# Side-chain preferences of a minibinder against dephospho-CoA kinase

The target is dephospho-CoA kinase from Bacillaceae.

Target sequence: MKEKELRIALIGKMRSGKDSVGGYLVGTKGFQRFAFGTGIKRVVQLLYPEVNLLTKPRKLYQKIGQKLREFDPVIWINYLDYEVERWVYSAKKSRPDLSVHIVVTDVRQMNEVKYLKEQGYLLVKVETDEGIRLQRIKDAGDDYSEEDLCHETEIAVDTLPYDYLITNNGTLEELQIQAEQLYQEVRK

Starting minibinder: MKEFTDDELALLYFIFVLYLQMRSDEENGIIIEKGEKFPSKIFKKAKKKFSEEIIEEAERLADEALR

Predicted complex (target, then binder):
């Protein structure tokens, strides 16, 4: 019997646990991961090939992302839409009966939310108490300033609508249980 | 002397790379959508906004990056 095709979009601040939820879906449920920021990284890679992307040059990503949005406010949305369609086409060309599951991991803006709702994504907020989240940032050795934590895109996350809430104030195992519950709920 | 900013080059570079990828996809039998595709639409938008000089420079840079 063909499985219901699932589309999930994750909303959350840095170190909220959204990437752990995404990783669980990819690793255990066969989801394919996409991100609005992938195009931005590609531009940075083309223009600044000497930049080590593993160091996550956030200010450069923010600058490039914002500048190209000034030219076309939907440029990163349409890029992701095109990449998803490329991937879906290729997957179903070789396996026509394949159920395709998609997770988008970096929703940060209202126009992205509107696009995702139109494409049938369930919006899932992953939320962690602020004190716990900031301690996790410190413990992970992330290179974030207070300015980065207060950047426009981080603050905007608090205002975005969602359909489902995951609270991540405990262990990784507790978070994975909630990710499993999410999966079982949306597949119905 | 340069007549354009790094940000303009970034935009055009991205657009040309996407356009060339679309052409390569079509050569390999990957037909994603009906009608005008996103790489073509954004490419046309850029040609209306930027001078021929910056468009030609971006084309040169994108061709070099994809070889």
């Amino acid at each position: 019997m063909k499985e219901k095709e699932l589309r999930i979009a994750l909303i959350g601040k840095m170190r909220s646990g959204k990437d752990s939820v995404g990783g669980y879906l990819v690793g255990t449920k066969g989801f394919q991961r996409f991100a609005f920021g992938t195009g931005i990284k590609r531009v940075v890679q083309l223009l600044y090939p000497e930049v080590n992307l593993l160091t996550k040059p956030r200010k450069l990503y923010q600058k490039i992302g914002q500048k190209l949005r000034e030219f076309d406010p939907v440029i990163w949305i349409n890029y992701l839409d095109y990449e998803v369609e490329r991937w879906v086409y290729s997957a179903k060309k070789s396996r026509p009966d394949l159920s395709v599951h998609i997770v988008v991991t970096d929703v940060r803006q209202m126009n992205e939310v509107k696009y995702l709702k139109e494409q049938g994504y369930l919006l899932v907020k992953v939320e962690t108490d602020e004190g716990i989240r900031l301690q996790r940032i410190k413990d992970a050795g992330d290179d974030y300033s207070e300015e980065d934590l207060c950047h426009e895109t981080e603050i905007a996350v608090d205002t975005l609508p969602y359909d489902y809430l995951i609270t991540n104030n405990g262990t990784l195992e507790e978070l994975q249980i909630q990710a499993e519950q999410l999966y079982q709920e949306v597949r119905k | 002397m340069k007549e354009f900013t790094d940000d303009e080059l970034a935009l055009l570079y991205f657009i040309f790379v996407l356009y060339l990828q679309m052409r390569s996809d079509e050569e390999n039998g990957i037909i994603i959508e009906k009608g005008e595709k996103f790489p073509s639409k954004i490419f046309k938008k850029a040609k209306k906004k930027f001078s021929e000089e910056i468009i030609e420079e971006a084309e040169r840079l994108a061709d070099e990056a994809l070889r």

Every structure and binding effect described here is a computational prediction rather than a measurement.

## Round 1: Ile42Arg

In the Ile42Arg variant, the predicted interaction with the target is greatly weakened. Ile42, on the binder's second helix, rests against target Phe71 and Asp72, whereas the arginine variant cannot be placed reliably. A long, charged side chain probably fits poorly beside the aromatic ring, even with an aspartate nearby. The starting design is retained.

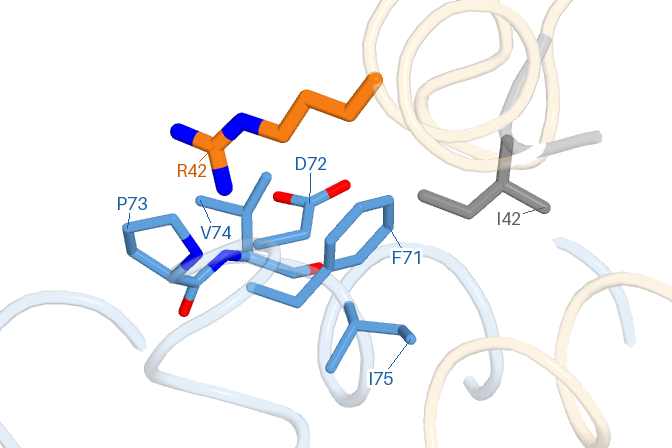
Ile42Arg overlaid on the earlier pose near target Phe71 and Asp72, with the old side chain gray, the new one orange and target residues blue. Here and below, any dashes link polar atoms that lie close in one sampled model; the text follows the consensus of the predictions, so the two can differ.

## Round 2: Asp7Lys

When Asp7Lys is introduced, the modelled complex is weaker. Asp7, on the binder's first helix, lies against target Lys67. The variant has no dependable binding geometry, but repulsion between the lysines is a plausible cause. Asp7 stays.

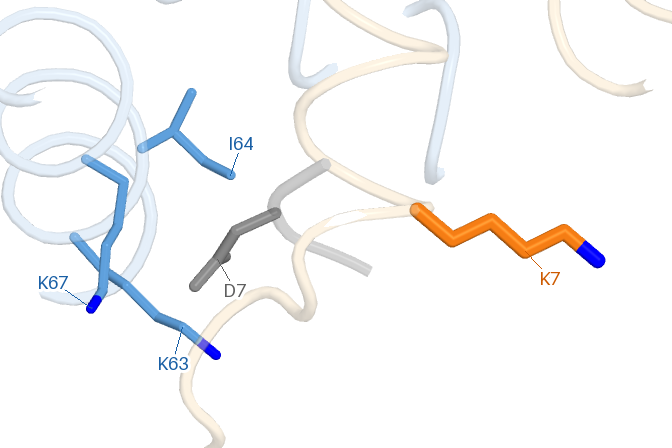
Asp7Lys overlaid on the earlier pose, with target Lys63, Ile64 and Lys67.

## Round 3: Ile32Ser

Ile32Ser is likely an improvement. In the binder's loop, isoleucine contacts target Tyr82, Glu85 and Arg86, while serine sits against target Tyr89 instead. Binder Gln21 gains packing and a hydrogen bond with target Tyr79, and binder Ile30 reaches target Ser90, although binder Ile42 leaves target Asp72. A small polar residue may let the loop settle better against this partly charged helix. The mutation is carried forward.

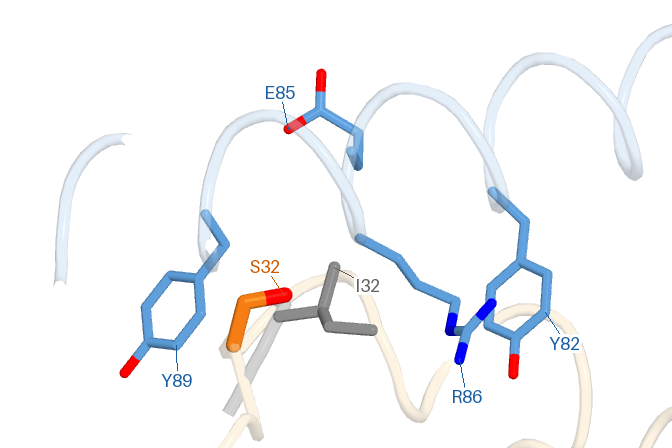
Ile32Ser with target Tyr82, Glu85, Arg86 and Tyr89.

## Round 4: Gln21Asp

For Gln21Asp, the prediction is an advance on the best design so far. Glutamine, on the binder's first helix, hydrogen-bonds to target Tyr79 and Glu83 and touches Arg86. Aspartate keeps the Tyr79 bond, meets target Tyr82 and forms salt bridges with target Arg42 and Arg86. Pairing with the arginines appears to outweigh having the like charge of Glu83 nearby. Asp21 is adopted.

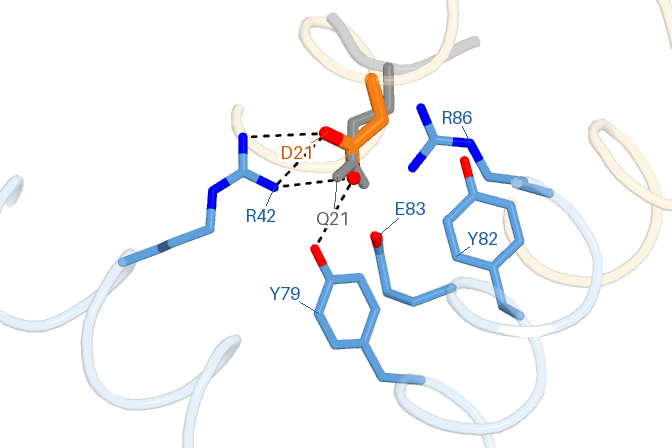
Gln21Asp among target Arg42, Tyr79, Tyr82, Glu83 and Arg86.

## Round 5: Leu18Tyr

As a result of Leu18Tyr, predicted affinity falls sharply. Leu18, on the binder's first helix, nestles against target Tyr79 and Tyr82, and no convincing complex emerges once it is replaced. The site may lack room for a rigid ring and its hydroxyl. Leucine is kept.

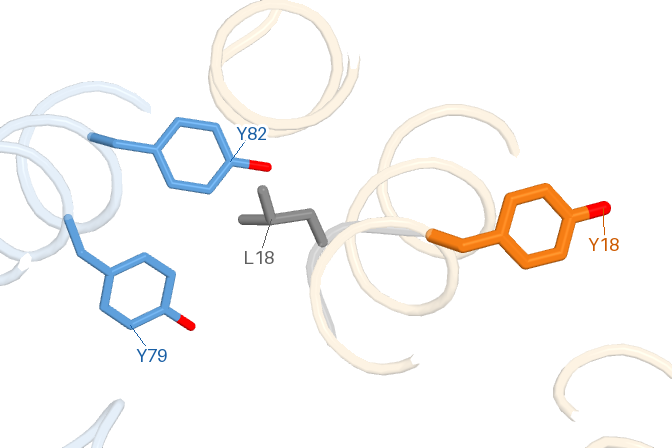
Leu18Tyr overlaid on the earlier pose, beside target Tyr79 and Tyr82.

## Round 6: Phe14Ile

In the Phe14Ile variant, the computed interaction is much weaker. Phe14 projects from the binder's first helix into a hydrophobic patch of target Val43, Leu68, Ile75, Trp76 and Tyr79. The variant's placement is uncertain, but a shorter, β-branched isoleucine presumably cannot span this patch as the ring does. The mutation is discarded.

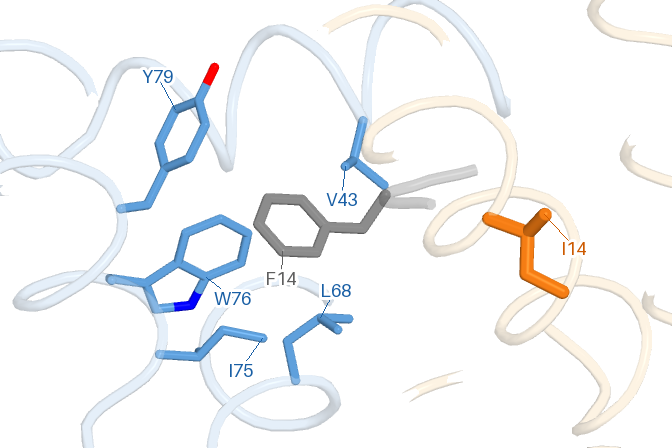
Phe14Ile overlaid on the earlier pose, with target Val43, Leu68, Ile75, Trp76 and Tyr79.

## Round 7: Phe38Tyr

When Phe38Tyr is introduced, the complex is predicted to be much tighter. Either ring, on the binder's second helix, lies against target Asn78, Tyr79 and Tyr82. Elsewhere, binder Ala10 gains contact with target Lys67 and Leu68, and binder Val17 with target Val43. Backbone hydrogen bonds linking binder Asp21, Gly29 and Ile31 to target Arg86, Lys93 and Tyr89, respectively, disappear.

The hydroxyl shows no new hydrogen bond, so local contacts do not explain the gain, though closer seating of the first helix may contribute. Tyr38 joins Asp21 and Ser32 in the best design so far.

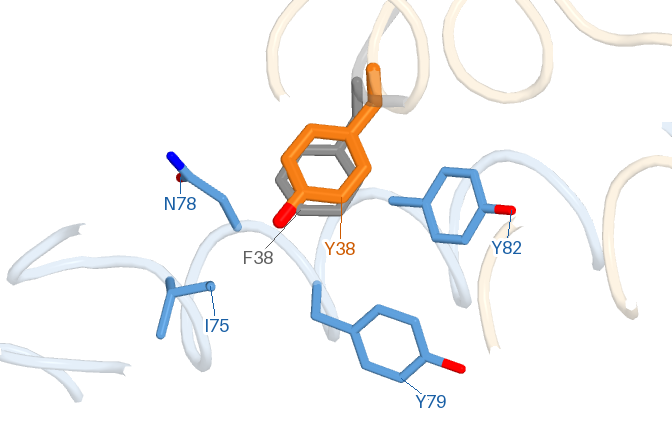
Phe38Tyr with target Ile75, Asn78, Tyr79 and Tyr82.

## Round 8: Leu11Arg

Leu11Arg is likely a major setback. Leu11, on the binder's first helix, covers target Leu68 and Phe71, whereas arginine leaves the binding mode unresolved. Burying a charge against these nonpolar side chains is probably costly. Leu11 remains.

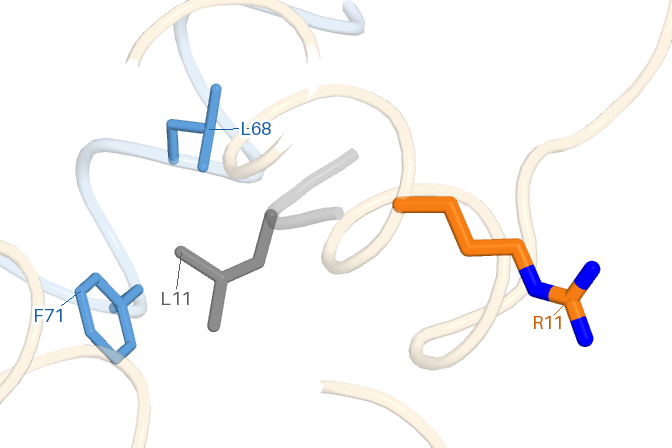
Leu11Arg overlaid on the earlier pose, beside target Leu68 and Phe71.

## Round 9: Asp21Glu

For Asp21Glu, the prediction is a large regression from the best design so far. Both acids form salt bridges with target Arg42 and Arg86. However, aspartate by now hydrogen-bonds to target Tyr82 and packs against it, while glutamate bonds to target Tyr79 and approaches the negative Glu83. Binder Ala10 and Val17 also lose target Lys67 and Val43, respectively. The extra methylene may displace the helix, suggesting that length matters alongside charge. Aspartate is retained.

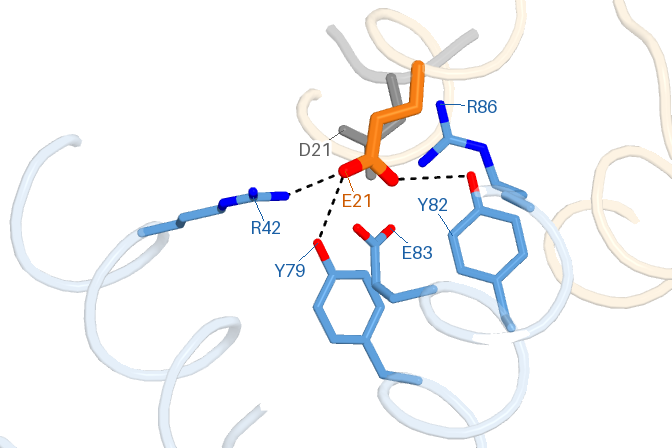
Asp21Glu among target Arg42, Tyr79, Tyr82, Glu83 and Arg86.

## Round 10: Lys49Ser

As a result of Lys49Ser, expected affinity decreases. Both residues touch target Phe71 from the binder's second helix, so the contacts give no clear explanation. Lysine's long aliphatic stem may simply cover the ring better. Lys49 stays.

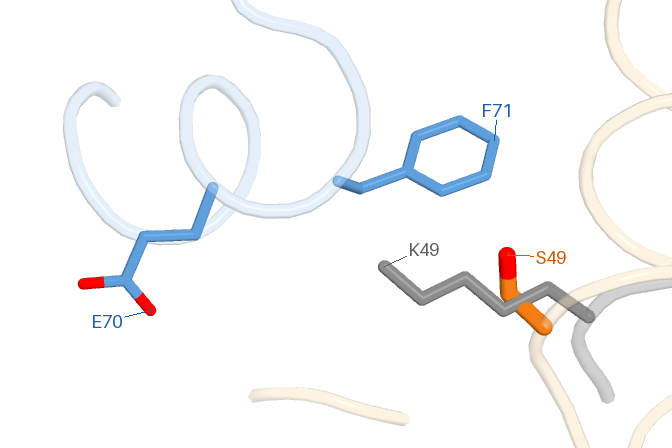
Lys49Ser near target Glu70 and Phe71.

## Round 11: Asp21Phe

In the Asp21Phe variant, the modelled interaction is severely weakened. No trustworthy arrangement is found, and phenylalanine can supply neither the salt bridges to target Arg42 and Arg86 nor the side-chain hydrogen bond to target Tyr82. Lost charge and added bulk probably both count against it. The mutation is dropped.

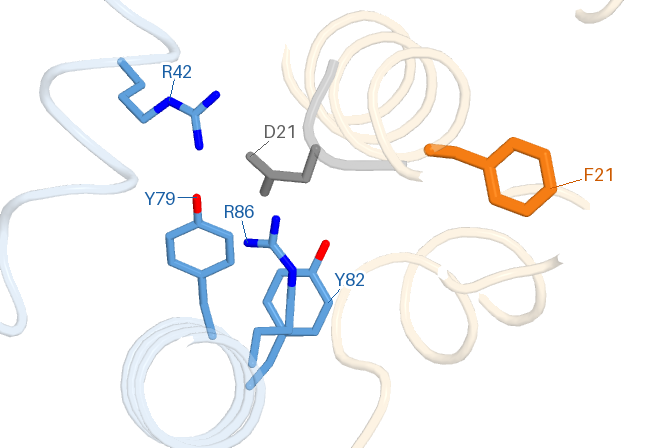
Asp21Phe overlaid on the earlier pose, with target Arg42, Tyr79, Tyr82 and Arg86.

## Round 12: Ser32Ala

When Ser32Ala is introduced, the predicted complex is far weaker. At this stage the binder's loop serine hydrogen-bonds to target Glu85 and touches Tyr89. Alanine makes no lasting contact, the binder shifts, and its Ala10 and Val17 part from target Lys67 and Val43. Serine's advantage over both isoleucine and alanine suggests that its hydroxyl matters beyond its small size. Ser32 is kept.

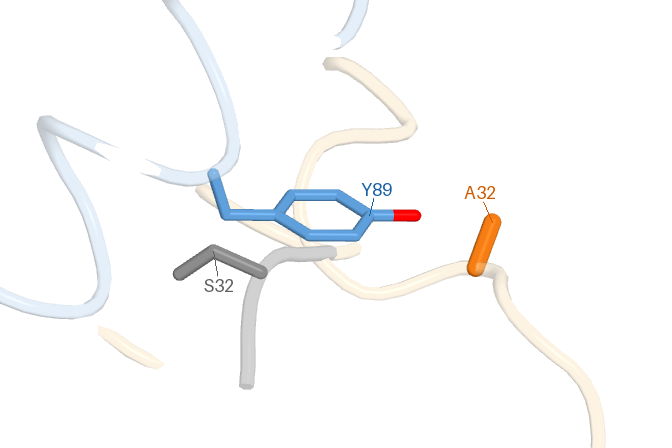
Ser32Ala near target Tyr89, with the previous binder overlaid on the new pose.

## Round 13: Lys45Glu

Lys45Glu is likely a substantial setback. From the binder's second helix, lysine leans on target Phe71 and hydrogen-bonds to its backbone. Glutamate preserves the packing but loses the bond, and may be repelled by target Asp72, the lysine's salt-bridge partner in the starting design. New contacts from binder Leu9 to target Leu47 and binder Asp25 to target Arg86 apparently do not compensate. Lys45 remains.

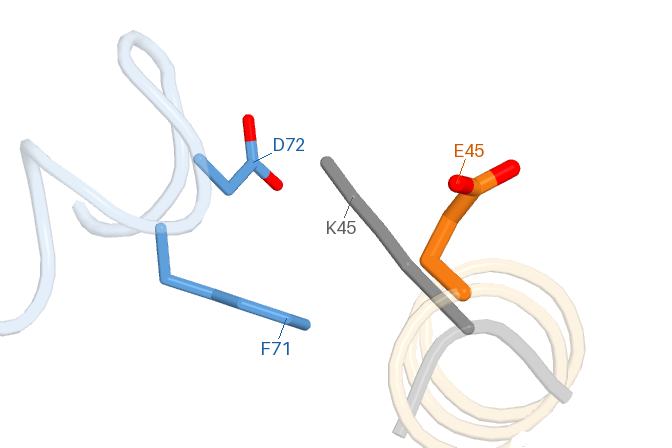
Lys45Glu beside target Phe71 and Asp72.

## Round 14: Leu18Met

For Leu18Met, the computed result is a steep decline from the best design so far. Leucine's contacts with target Tyr79 and Tyr82 give way to a poorly defined complex. Methionine is also hydrophobic, but longer and more flexible, so the site may depend on leucine's branched shape. The mutation is set aside.

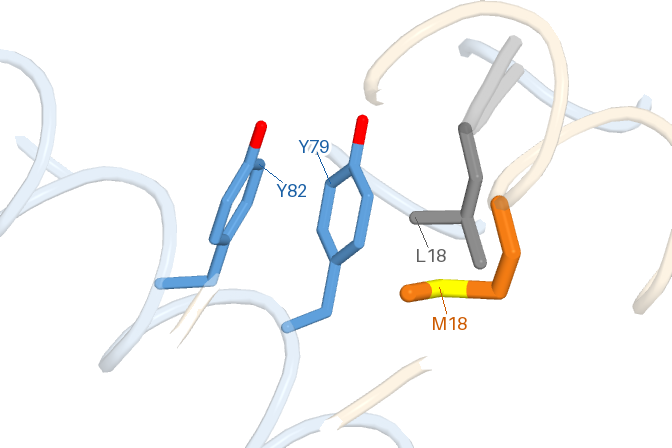
Leu18Met with target Tyr79 and Tyr82.

## Round 15: Leu18Phe

As a result of Leu18Phe, predicted affinity drops steeply. The binder again lacks a reliable position on the target. Because phenylalanine has no hydroxyl, polarity alone is unlikely to explain the earlier tyrosine result. All three replacements point instead to a close steric fit against target Tyr79 and Tyr82. Leu18 is retained.

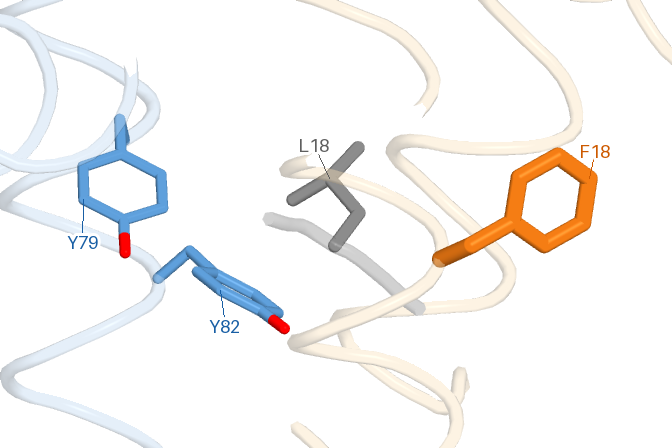
Leu18Phe overlaid on the earlier pose, beside target Tyr79 and Tyr82.

## Round 16: Glu33Ala

In the Glu33Ala variant, the interaction is predicted to weaken greatly. Glu33, at the start of the binder's second helix, makes a backbone hydrogen bond to target Glu85, while alanine has no persistent contact. Binder Asp21 loses its hydrogen bond to target Tyr82, and binder Ala10 and Val17 lose target Lys67 and Val43, although binder Gly29 regains its backbone bond to target Lys93. Alanine has the same backbone groups, so the effect is probably indirect, perhaps through local conformation. Glu33 stays.

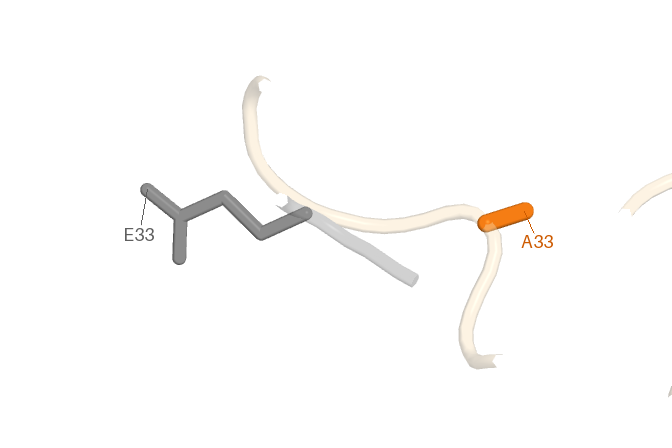
Glu33Ala, with the previous binder overlaid on the new pose and no target residue close enough to draw.

## The final design and what the predictions favor

The best design overall is Gln21Asp+Ile32Ser+Phe38Tyr. It is predicted to be far better than the starting design, with a confidently modelled interface.

Final sequence: MKEFTDDELALLYFIFVLYLDMRSDEENGIISEKGEKYPSKIFKKAKKKFSEEIIEEAERLADEALR

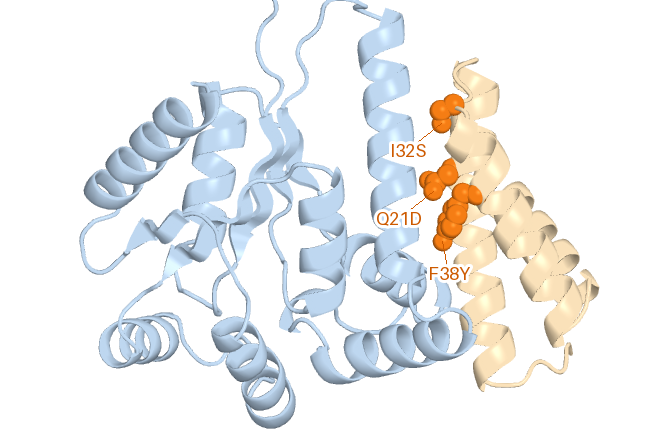
The final complex, with the target pale blue, the binder pale orange and the side chains of Gln21Asp+Ile32Ser+Phe38Tyr as orange spheres.

The predictions favor a closely fitted hydrophobic face on the binder's first helix: Leu11 against target Leu68 and Phe71, aromatic Phe14 in the patch around target Trp76, and Leu18 against target Tyr79 and Tyr82. On the second helix, they prefer tyrosine to phenylalanine at position 38 and favor lysines at 45 and 49 beside target Phe71.

Polar contacts appear equally specific. Binder position 21 does best with a short acid that pairs with target Arg42 and Arg86, and position 32 with a small hydroxyl-bearing residue near target Glu85. Binder Asp7, Glu33 and Ile42 each outperform the one alternative tried.

The predictions disfavor arginine at binder positions 11 and 42, charge reversal at 7 and 45, and trimming of the side chains at 32, 33 and 49. They also caution against seemingly conservative mutations at 14, 18 and 21, where preserving hydrophobicity or charge does not appear to make up for a change in shape.